Substitutions in an antibody Fv against a helix-turn-helix regulator

The target is a helix-turn-helix transcriptional regulator from Lactobacillaceae.

Target sequence: MGISEKIKQCRKQKNLTQKDLADELHLSRKTISGWENGRGYPDIKSITQLSDIFGISVDDLLRDDNLLEHYADQDKRSLLANKIAQLHII

Starting Fv, numbered sequentially along each chain: VH: EVHLVESGGGLVQPGRSLRLSCAASGFTLSNYNMHWVRQAPGKGLEWVSDIRIVGGRTGYADSVKGRFTVSRDNAKNSLYLQMNSLRGEDTAIYYCAKRGVSESDDLQTGMDVWGQGTTVTVSS VL: DIQMTQSPILLSASVGDRVTITCRASQSIGNDLNWYQQRTNGSPRLLIYAASRLHSGVPSRFSGSGSGTDFTLTINSLQPDDEADYYCQQYDDSDRYTFGAGTRLEIK

Here is the predicted structure of the unmutated complex.
């Protein structure tokens, strides 16, 4: 299950609207809709906030996703990997 | 039967404190954004406070910020409003309300369940 | 703060009439507007959400329209039980949830 569908599924399980999630993240509803429809990807800050809101690990949020392919820049991939490891382990 | 019942209103002197309660039945209160709305005698509706699903985050109208605290007790399925430093302008009927989410269009429905209200009178 | 201006303040009409209540927001709120009914000595009751969506159990003679800043509640074929106060409420600014001042509908 890709991150787009996972965000939508977890949001609905928490009984949140797209606006509810947008308000919590201080983002537009259009941004949330874009994530759920594959028109954009959450940045690292948003991923950690989604993990906290949904009560699932960053690993579970990203497990089946090509998010690392989206960050093709090796510096960005390394930073993302380090952040994921820090959030999950430490 | 989805139901909200407010209690704890009464006559109090300015500067005193009062705690309102709202008991929910027929639904799990922590699954919804919950609101306090008040109505002064002969006046319109005024939003007072909310408590949200995410993290129990709270919001307050400027007129009550710093004096009122909203909270919930999930074990008792109840919402509370602690009102400190009460003023004459706080005199009102206080309603608790549940904000819904429409299953058919995934939109919030506004405040779709309201209690009967509890009256707070602040007078010397 | 987003201000909500309702008009008219008072509306008098007969059973069977079509009546219209308007609500204007001080800035665009998209479709983030609700309408409530409050009968004398009663609690508020949700009628319309998202500007135009009829809440479950509300008679279809009620309808909402508009977007942005200008919104309308319409009651077709007015009934005696429609005598009430009506409020619009924005929720675009989720920190404020501003209500209009209300419209009183009286039945002749």
């Amino acid at each position: 299950m890709g991150i787009s569908e996972k965000i939508k599924q977890c949001r609905k399980q928490k009984n949140l609207t797209q606006k509810d999630l947008a308000d919590e993240l201080h983002l537009s509803r259009k941004t949330i809709s874009g994530w759920e429809n594959g028109r954009g990807y959450p940045d690292i800050k948003s991923i950690t906030q989604l993990s906290d809101i949904f009560g699932i690990s960053v690993d579970d949020l990203l497990r089946d996703d090509n998010l690392l392919e989206h960050y093709a820049d090796q510096d960005k991939r390394s930073l993302l990997a380090n952040k994921i490891a820090q959030l999950h382990i430490i | 039967e989805v139901h909200l019942v407010e209690s704890g209103g009464g006559l109090v002197q300015p500067g005193r404190s009062l705690r309102l309660s709202c008991a929910a039945s027929g639904f799990t209160l922590s699954n919804y954004n919950m609101h306090w709305v008040r109505q002064a005698p002969g006046k319109g509706l005024e939003w007072v406070s909310d408590i949200r699903i995410v993290g129990g985050r709270t919001g307050y109208a400027d007129s009550v910020k710093g004096r009122f605290t909203v909270s919930r007790d999930n074990a008792k399925n109840s919402l509370y409003l602690q009102m400190n430093s009460l003023r004459g302008e706080d005199t009102a009927i206080y309603y608790c309300a549940k904000r819904g989410v429409s299953e058919s269009d995934d939109l919030q429905t506004g405040m779709d369940v309201w209690g009967q209200g509890t009256t707070v009178t602040v007078s010397s | 703060d987003i201000q909500m201006t309702q008009s008219p303040i008072l509306l008098s009409a007969s059973v069977g009439d079509r009546v219209t209540i308007t609500c204007r927001a001080s800035q665009s709120i998209g479709n983030d507007l609700n309408w409530y009914q409050q009968r004398t000595n009663g609690s508020p009751r949700l009628l319309i959400y998202a500007a135009s969506r009829l809440h479950s159990g509300v008679p279809s003679r009620f309808s909402g329209s508009g977007s942005g800043t200008d919104f309308t509640l319409t009651i077709n074929s007015l009934q005696p039980d429609d005598e009430a106060d009506y409020y619009c409420q924005q929720y675009d600014d989720s920190d404020r949830y501003t209500f209009g001042a209300g419209t009183r509908l009286e039945i002749k």

All structures and binding outcomes here are computed, not measured in the laboratory.

The first candidate carries heavy-chain N31R/D105T. N31, in CDR-H1, hydrogen-bonds through its backbone to target N15, while D105, in CDR-H3, has no steady contact. With this pair, predicted binding is far less avid. No reliable pose emerges, and the effects of the two substitutions cannot be separated.

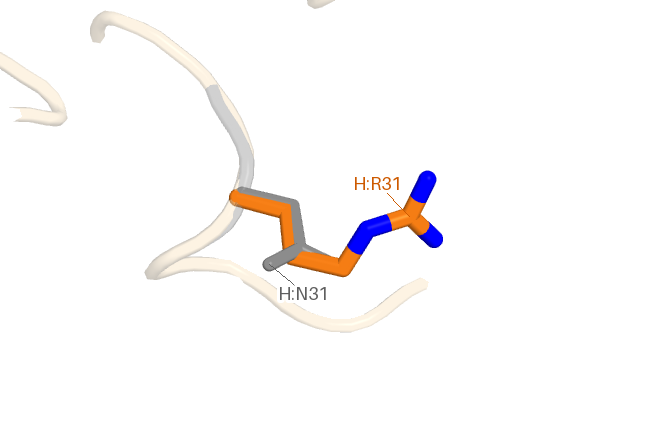
Heavy-chain N31R, with no target residue in range; close-ups show old side chains in gray, new ones in orange and target residues in blue. Only one of the repeated predictions is pictured each time, with dashes for its possible hydrogen bonds; the text goes by what most predictions agree on, which may be fewer bonds.

Heavy-chain D106Y replaces a CDR-H3 aspartate that forms a salt bridge with target R11. The variant is expected to underperform the starting design by a wide margin. Its placement is uncertain, probably because neutral tyrosine cannot supply the charge that pairs with R11.

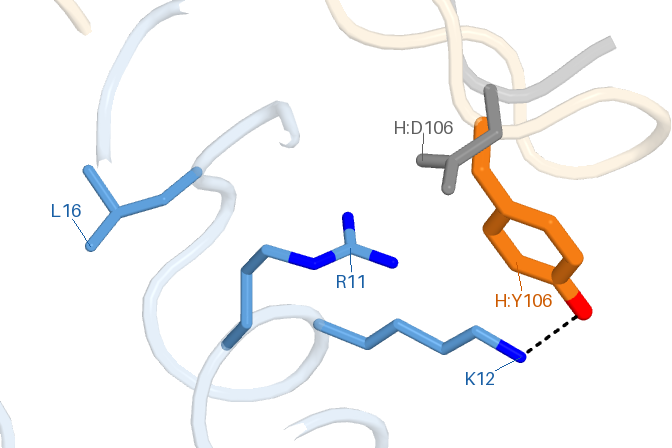
Heavy-chain D106Y with target R11, K12 and L16.

Heavy-chain Q108W alters a CDR-H3 residue that grazes target T17, K19 and D20. With it in place, the binder is predicted to bind much worse. The model finds no dependable pose, suggesting that this polar spot has little room for an indole ring.

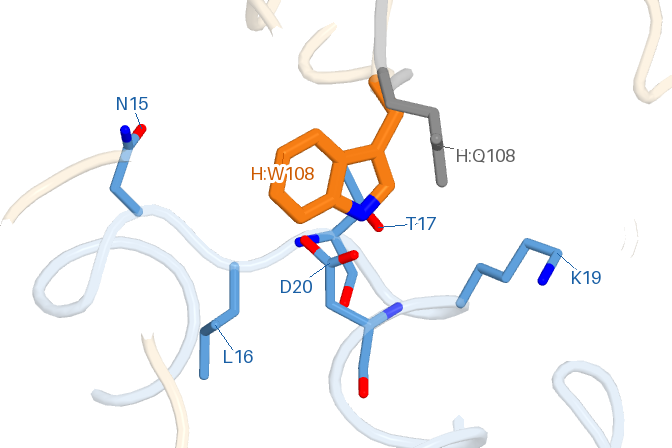
Heavy-chain Q108W, overlaid on the earlier pose, with target T17, K19 and D20.

Heavy-chain N31S shortens the residue whose backbone bonds to target N15. The modelled grip is about the same as before, and the starting design stays. Serine keeps the bond, as befits a main-chain contact, and light-chain D32 gains a salt bridge to target R29 without evident benefit.

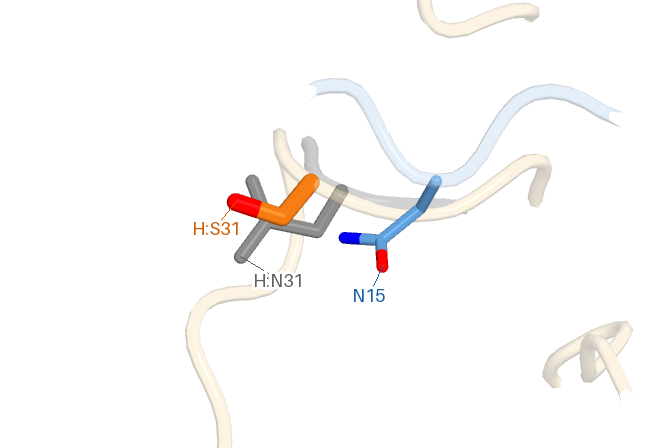
Heavy-chain N31S with target N15.

Light-chain S94I replaces a CDR-L3 serine that hydrogen-bonds to target D23. The variant is predicted to bind far less avidly. It has no well-defined pose, perhaps because a hydrocarbon side chain leaves the carboxylate without its donor.

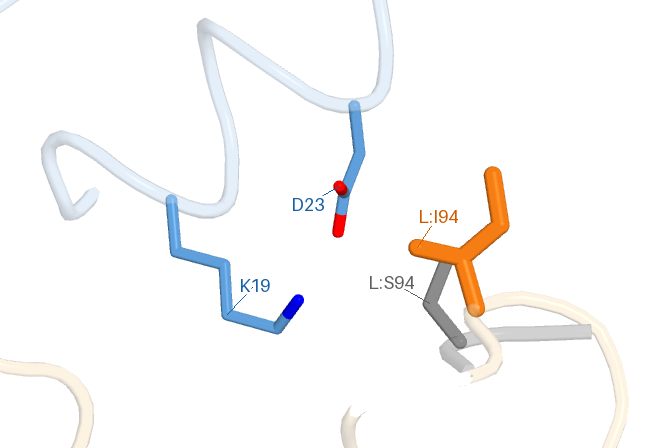
Light-chain S94I with target K19 and D23.

The next candidate combines heavy-chain T109G, in CDR-H3, with light-chain N31Y, in CDR-L1. Neither original residue contacts the target steadily. Together they are expected to fall far short of the starting design. No reliable pose is obtained, and lost contacts offer no explanation, although glycine could loosen CDR-H3.

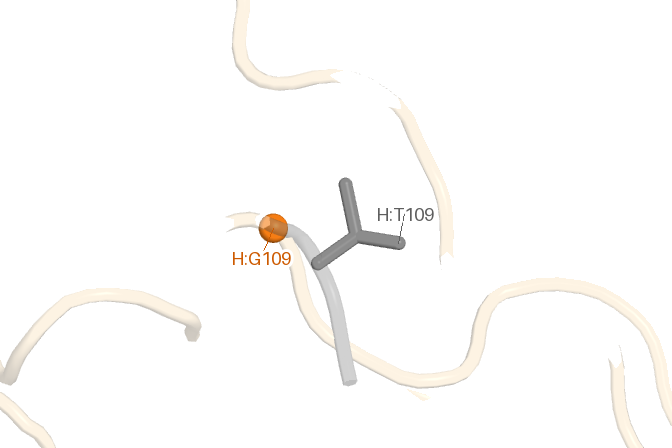
Heavy-chain T109G, with no target residue close enough to draw.

Light-chain Y91L changes a CDR-L3 tyrosine that lies against target K19 and bonds to it through the backbone. Computed binding is much worse. The complex is poorly defined, and leucine may be a poor replacement for a flat ring beside the long lysine side chain.

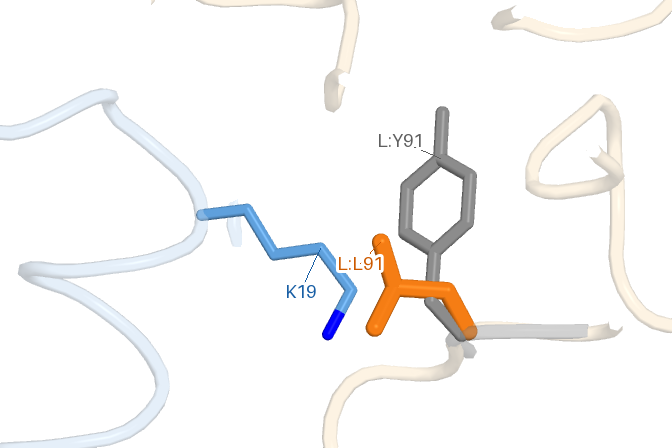
Light-chain Y91L, overlaid on the earlier pose, with target K19.

Heavy-chain V54Y enlarges a CDR-H2 valine nestled against target L16, E24 and I53. The predicted grip is far looser. No convincing pose remains, which suggests that this largely hydrophobic patch cannot fit an aromatic ring.

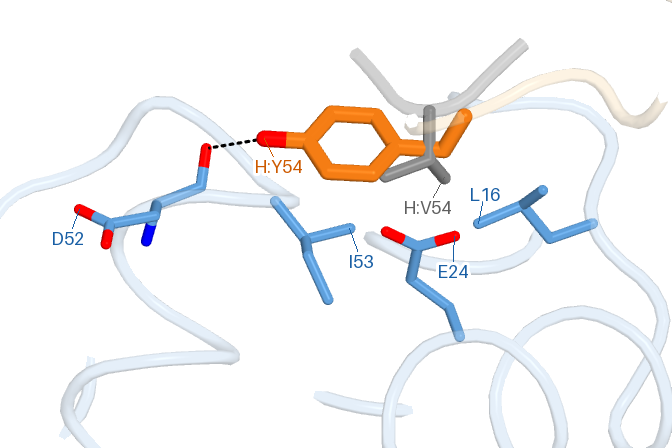
Heavy-chain V54Y with target L16, E24, D52 and I53.

Heavy-chain I53Y changes the neighbouring residue, which rests on target N15 and L16. Binding is predicted to be much less avid. The model cannot place the variant with confidence, and crowding is again a plausible cause.

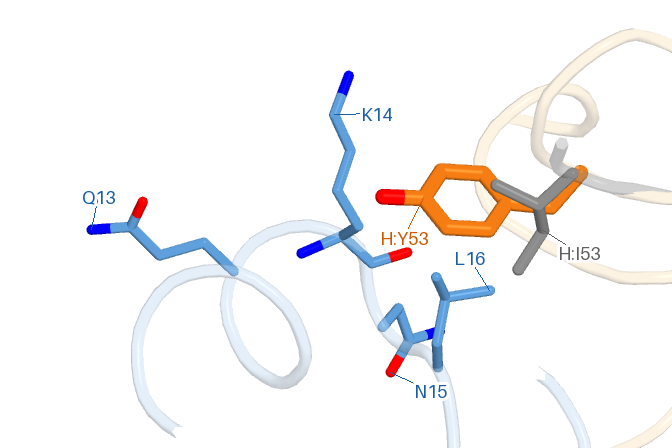
Heavy-chain I53Y, overlaid on the earlier pose, with target Q13, K14, N15 and L16.

Light-chain N31Y is next tested alone, at a position with no steady target contact. The variant is expected to outbind the starting design, and it becomes the best design so far, on which subsequent candidates are built. Y31 packs against target R29, and light-chain D32 forms a salt bridge with the same arginine. That bridge brought no gain with heavy-chain N31S, so the ring, well suited to lying against arginine, likely contributes. The result also implicates heavy-chain T109G in the earlier pair's loss.

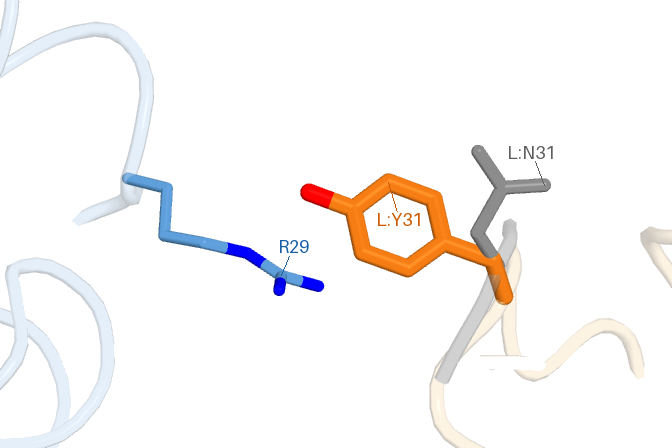
Light-chain N31Y with target R29.

Heavy-chain V54I/V101Y changes the valine on target L16, E24 and I53, and a CDR-H3 valine on target T17. Predicted binding is essentially the same, and the pair is not kept. Both new residues retain those contacts, so a modest aliphatic enlargement at 54 appears tolerable. Light-chain Y31 loses its packing on target R29, and heavy-chain D106 nears the like-charged target E36, so gains and losses may cancel.

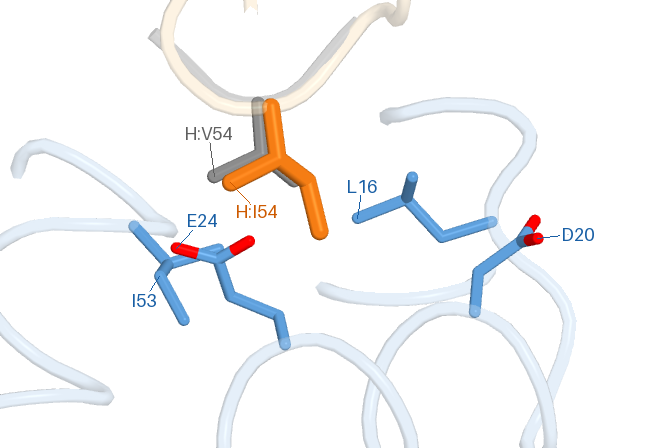
Heavy-chain V54I with target L16, D20, E24 and I53.

Heavy-chain V101E places an acid where valine meets target T17. The modelled grip is far looser than that of the best design so far. The pose shifts, E101 only brushes target N15, and heavy-chain D106 loses its bridge to target R11. New bridges from heavy-chain D105 to target K8 and K12 do not compensate. Since tyrosine was accommodated here, charge is a likelier problem than size.

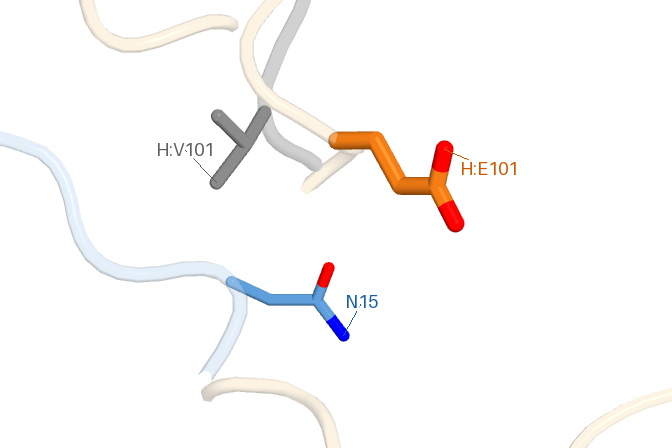
Heavy-chain V101E with target N15, with the earlier binder overlaid on the new pose.

Heavy-chain D106T replaces the acidic partner of target R11 with a small polar residue. The variant is predicted to bind far less avidly. T106 makes only a glancing contact with target Q18. Small and large neutral replacements both fare badly, pointing to a need for the negative charge.

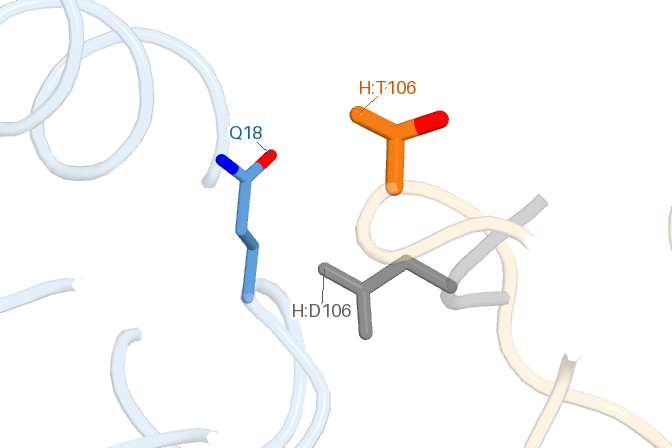
Heavy-chain D106T with target Q18, with the earlier binder overlaid on the new pose.

Heavy-chain L107I, at a CDR-H3 position that skims target T17, is paired with light-chain Y91F, at the tyrosine holding target K19. This candidate is expected to trail the best design so far by a wide margin. I107 still skims T17, but F91 nearly loses K19. Light-chain D32 also loses K19, and both it and light-chain Y31 release target R29. The missing hydroxyl may unsettle this cluster, though neither substitution is isolated.

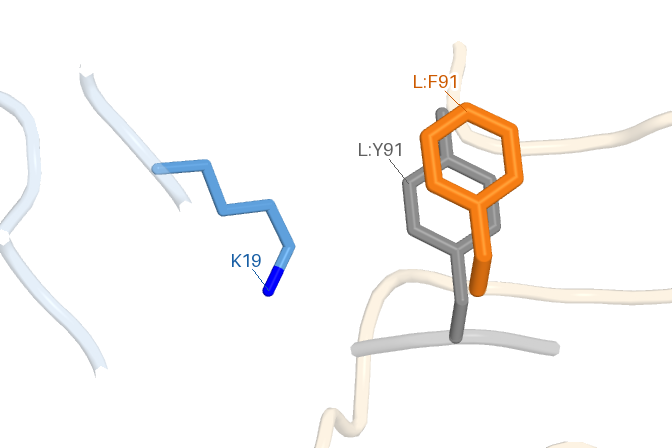
Light-chain Y91F with target K19.

Heavy-chain N31R returns, now with light-chain D92F in CDR-L3. The original residues make backbone hydrogen bonds to target N15 and K19, respectively. Predicted binding is better, and both substitutions join light-chain N31Y in the best design so far. Both backbone bonds persist, and R31 adds a hydrogen bond to the backbone of target Q13. Arginine's reach may help, as may removing an acid near the target's acidic D20 and D23, but neither substitution can be credited alone. Heavy-chain D105T now seems the likelier cause of the first candidate's loss.

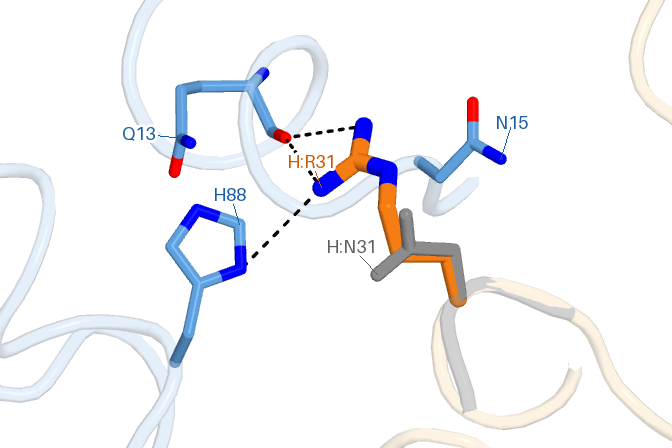
Heavy-chain N31R with target Q13 and N15, with the earlier binder overlaid on the new pose.

Light-chain Y91H/S94N changes the residues contacting target K19 and D23. The computed grip is far looser, and the pair is not kept. N94 preserves the hydrogen bond to D23, whereas H91 scarcely reaches K19 and light-chain D32 loses its bridge to target R29. The resemblance to the Y91F candidate points toward position 91, without clearing S94N.

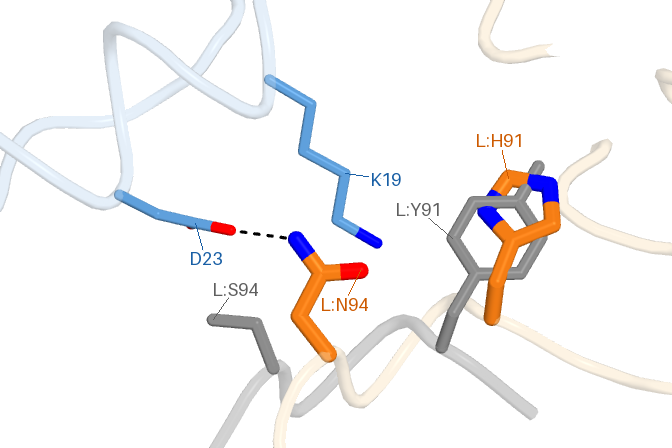
Light-chain Y91H/S94N with target K19 and D23.

The best design overall carries heavy-chain N31R and light-chain N31Y/D92F. It is predicted to bind far better than the starting design, with a confidently modelled interface in which light-chain Y31 hydrogen-bonds to target R29.

Final sequence: VH: EVHLVESGGGLVQPGRSLRLSCAASGFTLSRYNMHWVRQAPGKGLEWVSDIRIVGGRTGYADSVKGRFTVSRDNAKNSLYLQMNSLRGEDTAIYYCAKRGVSESDDLQTGMDVWGQGTTVTVSS VL: DIQMTQSPILLSASVGDRVTITCRASQSIGYDLNWYQQRTNGSPRLLIYAASRLHSGVPSRFSGSGSGTDFTLTINSLQPDDEADYYCQQYFDSDRYTFGAGTRLEIK

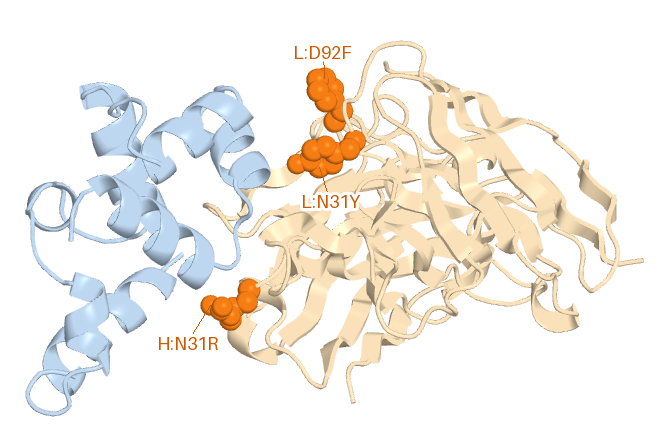
The final complex, with the target in pale blue, the binder in pale orange and the substituted side chains as orange spheres.

On the heavy chain, the predictions favor an acid at 106 for target R11, compact aliphatic residues at 53 and 54 around target L16, and an uncharged residue at 101 against target T17. Heavy-chain R57 and R99, never varied, bridge to target E24 and D20. On the light chain, they favor Y91 against target K19, Y31 and D32 beside target R29, and a hydrogen-bond donor at 94 for target D23. Heavy-chain 31 and light-chain 92 bond through their backbones and accept new side chains, with arginine and phenylalanine favored as a pair. The predictions argue against aromatic bulk at heavy-chain 53, 54 and 108, an acid at heavy-chain 101, and replacing heavy-chain D106 or light-chain Y91. They also suggest caution at heavy-chain D105 and T109, despite their lack of steady target contact.